Side-chain replacements in a minibinder against a Streptomyces DUF2188 protein

The target is a DUF2188 domain-containing protein from Streptomyces, possibly just one domain of it.

Target sequence: MATKSTWKVFARVEKNGKYAEYDDVATIHSPSGVPTAKDVLAAQLTEIIRQNPHLRGGRITGTATRIN

The site centres on a target strand running from R59 to R66, together with a helix bearing A37, K38, L41 and L45 and the loops leading into both.

Starting binder sequence: SVRAEARALNREALAFIEELARANGYSRAGFRLTPSGSPAQKRRMLRRLARAVREFRRSGERDPEALVDRLMDVAASENPDHVSATFEFAFD

Structure prediction before any mutation:
Amino acid sequence: MATKSTWKVFARVEKNGKYAEYDDVATIHSPSGVPTAKDVLAAQLTEIIRQNPHLRGGRITGTATRIN
Amino acid sequence: SVRAEARALNREALAFIEELARANGYSRAGFRLTPSGSPAQKRRMLRRLARAVREFRRSGERDPEALVDRLMDVAASENPDHVSATFEFAFD
Repeated sequence: MATKSTWKVFARVEKNGKYAEYDDVATIHSPSGVPTAKDVLAAQLTEIIRQNPHLRGGRITGTATRIN
Repeated sequence: SVRAEARALNREALAFIEELARANGYSRAGFRLTPSGSPAQKRRMLRRLARAVREFRRSGERDPEALVDRLMDVAASENPDHVSATFEFAFD
């Protein structure tokens, strides 16, 4: 049974004058229970790096806050 | 005060992270974690983070990314609904 949670997430990775960021609300359905803010932020940072491999190893700034 | 405790923690943690990063060949390292929650949650978080840094140093583990991950775990356990951090490990 999946547990629903809603999060305001900001994640930014910057390297060599280039950057990518995510700044939005995300709804998560997790079969293993409500994730922590660390888990939510880590997942989004992983996705940014997957889409932007040239930013790997860059400076990371992030915030995740549960809103429900 | 919570502000003074946060400055002391960030100074100690940053110094240790820089030591570990240098040992692993990084030329630049940075770490900052912003305490969150009620004043009581912030004080508990800061005390737990300080303890985690000292325990990590005592454990002999030398991976700076593992230290950051451990500190993020402590923050998330104290306030699972919020985290705010900045970090970097870079080669020149």

Every structure and binding effect described here is computed, not measured. Each candidate makes one replacement in the 92-residue binder and is compared with the parent sequence, meaning the best design up to that point.

1. What does F89Y do in the binder's second strand, where F89 only grazes target G57? Result: The predicted effect is negative, and F89 stays. Tyrosine makes the same marginal contact, so the interface does not explain the cost of the added hydroxyl.

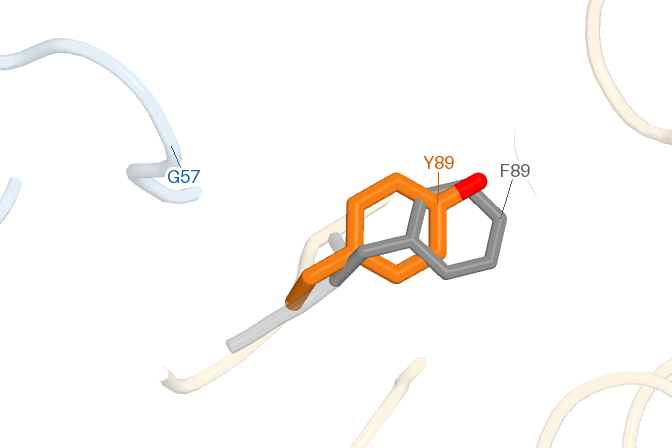
F89Y beside target G57, with the old side chain in gray, the new one in orange and the target in blue. The close-ups each come from a single predicted structure, whose polar contacts are dashed; the text goes by what most predictions agree on, which may be fewer bonds.

2. How does D81W fare in a binder loop, where D81 lies against target R66 and shares a backbone hydrogen bond with it? Result: The predicted effect is strongly negative. The candidate has no reliably modelled binding position. A small acidic residue may suit the positively charged arginine in a way that a bulky, neutral indole cannot.

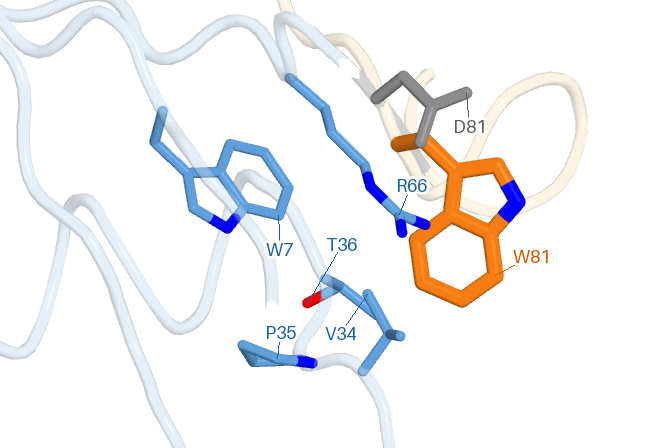
D81W with target W7, P35, T36 and R66.

3. What follows from L67I in the binder's third helix, where L67 has no lasting contact with the target? Result: The predicted effect is neutral, and the parent sequence stands. Isoleucine does not engage the target either, and the helix appears to accept both of these similar hydrophobic residues.

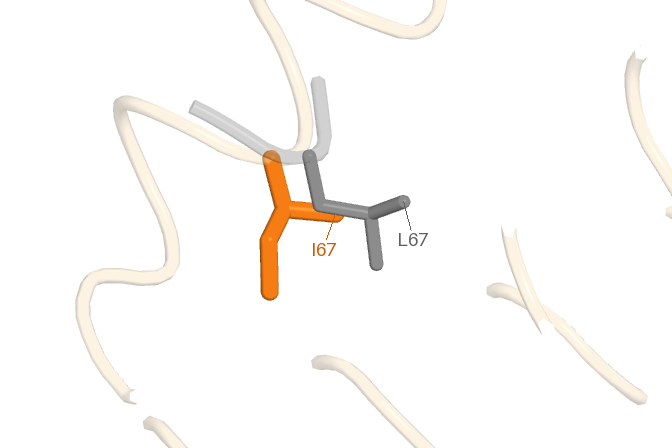
L67I, with no target residue near enough to draw.

4. Binder H82, in the second strand, hydrogen-bonds to target T65, so what happens with H82T? Result: This replacement has a strongly negative predicted effect, and the binder can no longer be placed with confidence. Threonine can also form hydrogen bonds, but it may be too short to stand in for histidine here.

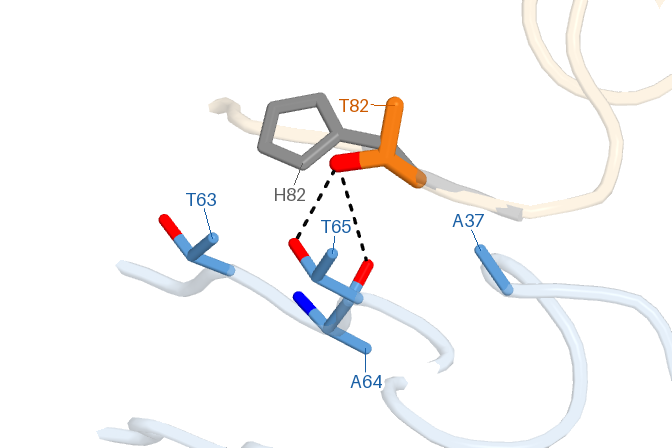
H82T with target A37, T63, A64 and T65.

5. What is the effect of M72A in the binder's third helix, where methionine rests against target K38? Result: The prediction is strongly negative, with no dependable model of the complex. Lysine has a hydrocarbon stem beneath its charged tip, and alanine is probably too small to cover it as methionine does.

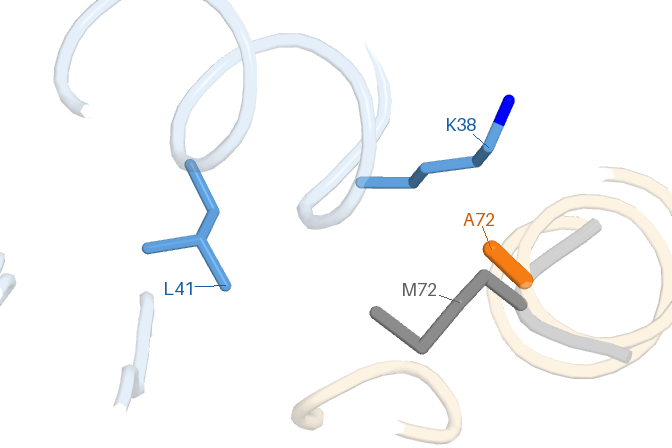
M72A overlaid on the parent's pose, with target K38 and L41.

6. How does S84Q compare, given that S84 in the binder's second strand both hydrogen-bonds to target T63 and sits against it? Result: The predicted effect is neutral, so serine remains. Glutamine only brushes target G62 and T63, which suggests that the serine's contacts contribute little.

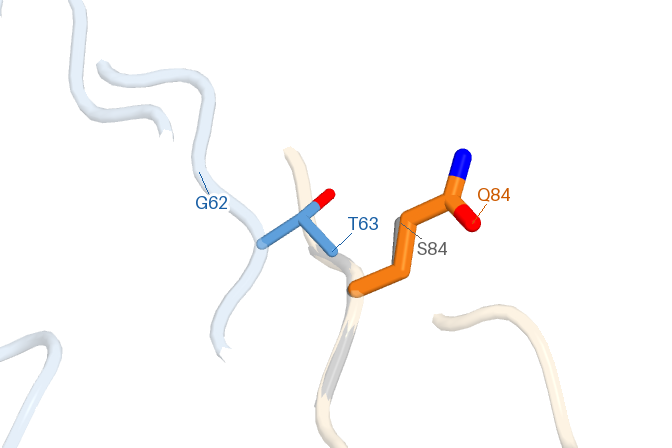
S84Q with target G62 and T63.

7. What comes of A85V in the same binder strand, where A85 shares a backbone hydrogen bond with target G62? Result: The predicted effect is positive, and V85 enters the parent sequence. The backbone bond persists, and no new contact accounts for the gain. Valine's branched side chain favors strand conformations, so it may steady this segment for pairing with the target.

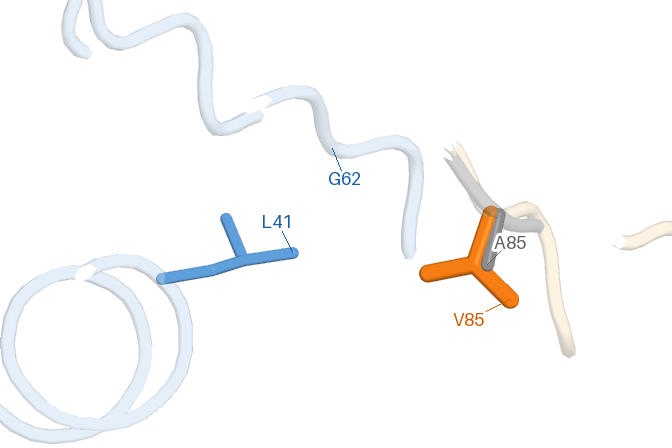
A85V with target L41 and G62.

8. Binder D69, in the third helix, forms a salt bridge with target K38, so how does D69G fare? Result: Its predicted effect is negative, and D69 is kept. Glycine makes no consistent target contact, and binder D73 also stops packing against that lysine. Losing the charge pair is the likely cost, perhaps compounded by glycine loosening the helix.

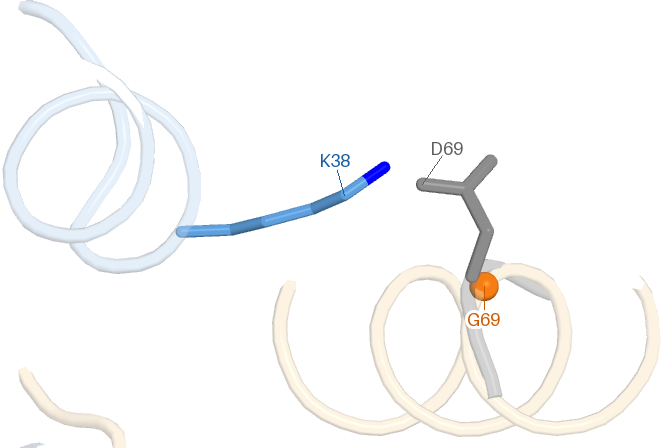
D69G with target K38.

9. What does V83H do in the binder's second strand, where valine nestles against target A37 and L41 and makes a backbone hydrogen bond with target A64? Result: A strongly negative effect is predicted, and the bound arrangement becomes uncertain. The larger, more polar histidine probably fits poorly against this hydrophobic patch on the target helix.

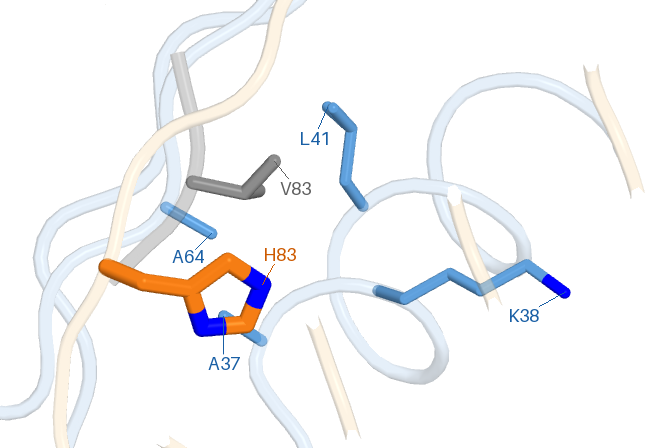
V83H overlaid on the parent's pose, with target A37, K38, L41 and A64.

10. What happens with F87W further along the binder strand, where F87 meets target I60 through both packing and a backbone hydrogen bond? Result: The replacement is carried forward alongside V85, as its predicted effect is positive. Tryptophan keeps both interactions and also reaches target L45. Its broader ring may cover more hydrophobic surface, although the new contact need not be the cause of the gain.

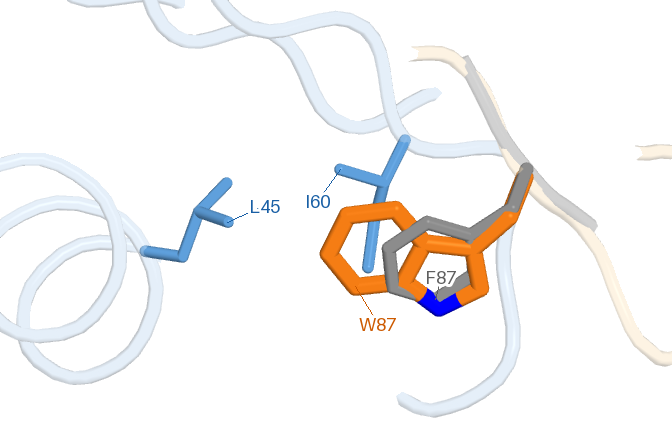
F87W with target L45 and I60.

11. How does F89Q affect the binder's second strand, where phenylalanine has just a glancing contact with target G57? Result: The predicted effect is strongly negative, and no convincing binding mode emerges. So faint a contact cannot explain this. Since tyrosine also falls short, though by less, a nonpolar ring may be needed here, possibly to support the binder's own fold.

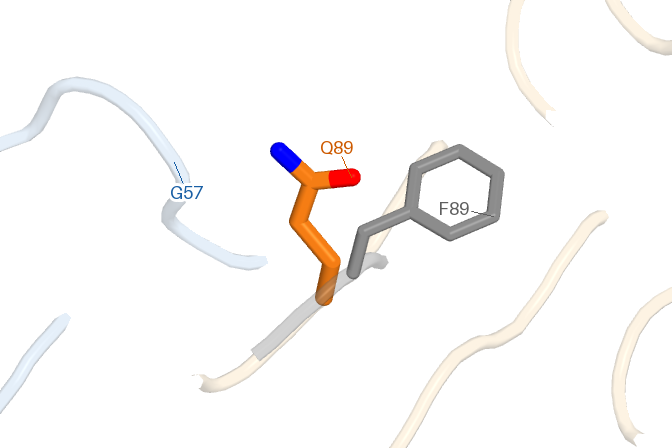
F89Q overlaid on the parent's pose, with target G57.

12. What follows when M72H puts a ring in place of the binder helix methionine that leans on target K38? Result: As with alanine, the predicted effect is strongly negative and the binder's placement is unreliable. Bulk alone seems insufficient, as histidine is more polar and less flexible than methionine and probably a poor match for the lysine's stem.

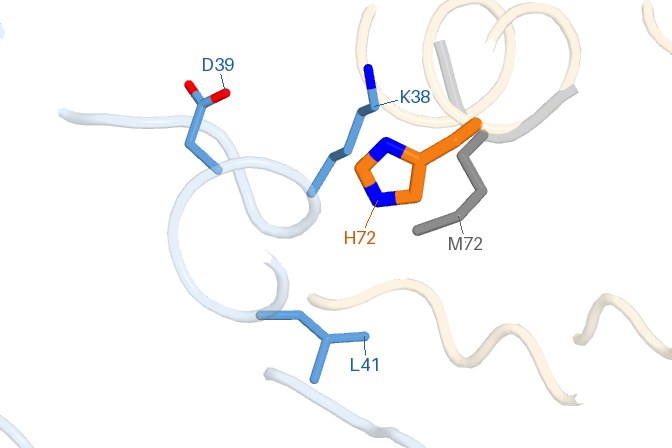
M72H overlaid on the parent's pose, with target K38, D39 and L41.

13. Binder W87, in the second strand, touches target L45 and I60 and bonds to the backbone of the latter, so what does W87I do? Result: The predicted effect is neutral, and W87 stays. Isoleucine retains only the backbone hydrogen bond. Elsewhere, binder V83 gains packing against target A64, while binder D73 loses its packing against target K38. These shifts may offset one another, or isoleucine's preference for strands may compensate, but either way a large ring appears optional.

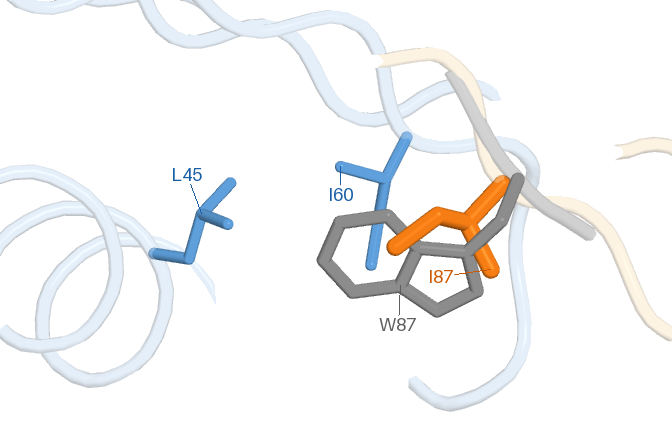
W87I with target L45 and I60.

14. What is the effect of M72L, at the binder helix position where methionine lies along target K38? Result: Here the predicted effect is positive, and L72 joins the parent sequence. Leucine keeps the lysine contact, and binder V83 now also packs against target A64. Leucine offers the nonpolar bulk that alanine and histidine lack, and with fewer rotatable bonds than methionine it may settle into place more readily.

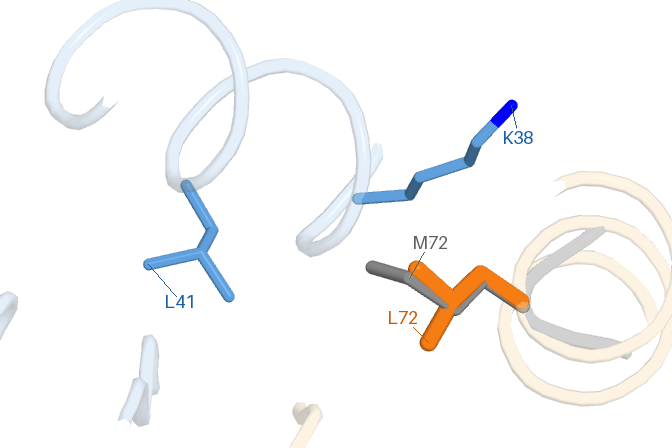
M72L with target K38 and L41.

15. How does L72K fare, replacing the binder helix leucine that sits against target K38? Result: The predicted effect is strongly negative, leaving no trustworthy model of the bound state. The new lysine probably repels the target's lysine and brings a charge into a spot better suited to leucine or methionine.

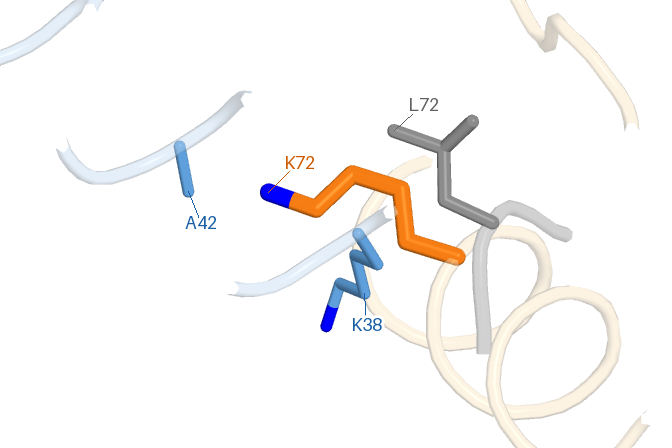
L72K overlaid on the parent's pose, with target K38 and A42.

16. What comes of S84E in the binder's second strand, where serine hydrogen-bonds to target T63? Result: The parent sequence is retained, the predicted effect being neutral. Like glutamine, glutamate merely skims target G62 and T63, so neither the serine's hydrogen bond nor an added negative charge seems to matter much.

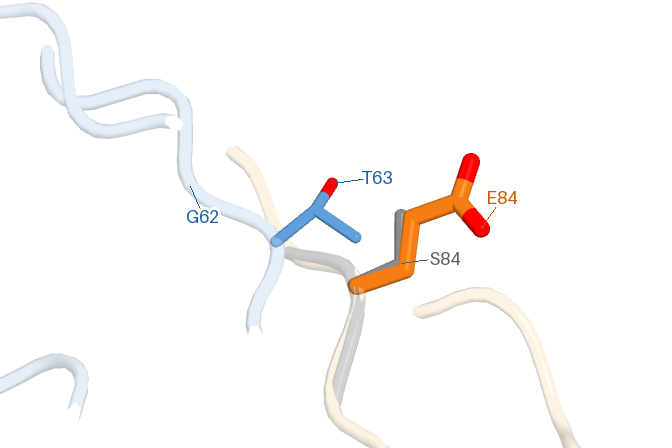
S84E with target G62 and T63.

17. What does D81A do in the binder loop, where aspartate packs against target R66 and hydrogen-bonds to it through the backbone? Result: Its predicted effect is strongly negative, and the complex cannot be modelled with confidence. Small alanine and large tryptophan both fare badly, so size alone is an unlikely explanation. Aspartate may matter for its charge near the arginine or for shaping the loop.

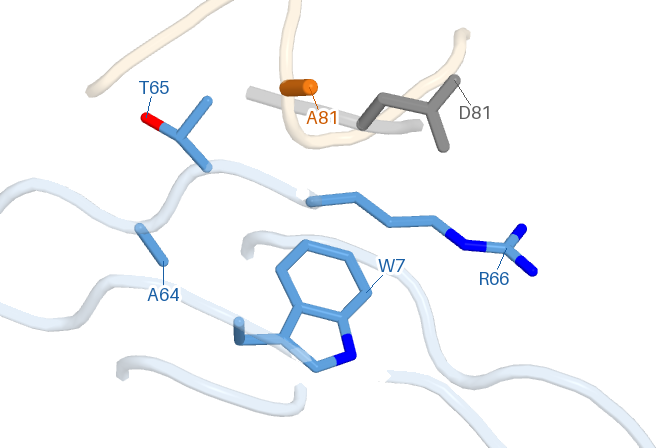
D81A overlaid on the parent's pose, with target W7, A64, T65 and R66.

The best design overall carries A85V/F87W/M72L. It ranks far above the start in the predictions, and its interface is modelled with confidence.

Final binder sequence: SVRAEARALNREALAFIEELARANGYSRAGFRLTPSGSPAQKRRMLRRLARAVREFRRSGERDPEALVDRLLDVAASENPDHVSVTWEFAFD

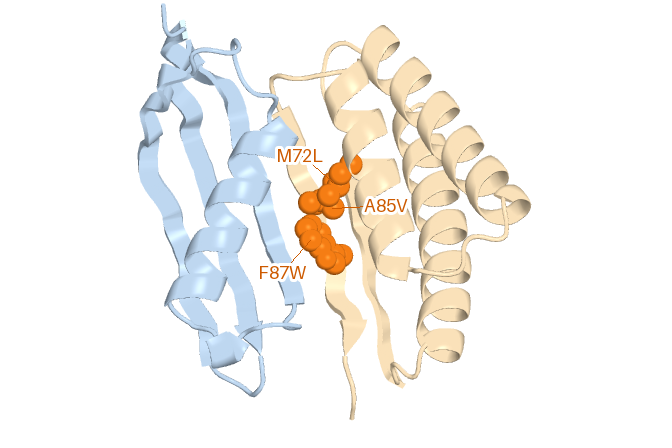
The final complex, with the target in pale blue, the binder in pale orange and the side chains changed by A85V/F87W/M72L as orange spheres.

The predictions favor a binder strand that pairs with the target's strand, with backbone hydrogen bonds from binder V83, V85 and W87 to target A64, G62 and I60, respectively. Along the binder strand they prefer histidine at 82 for target T65, a compact hydrophobic residue at 83 for target A37 and L41, and valine over alanine at 85. At 87, tryptophan outranks phenylalanine and isoleucine does about as well as tryptophan, while 84 accepts serine, glutamine or glutamate. Binder P80 contacts target T36 and A37, and binder T86 and E88 rest against target R59, but their preferences are untested.

Around target K38, the predictions favor leucine at binder position 72, flanked by salt bridges from binder D69 and D73. They also favor keeping binder D81 beside target R66, and binder F89 despite its slight contact. The binder changes they advise against are tiny, polar or positive side chains at 72, glycine at 69, loss of the aspartate at 81, threonine at 82, histidine at 83 and more polar residues at 89.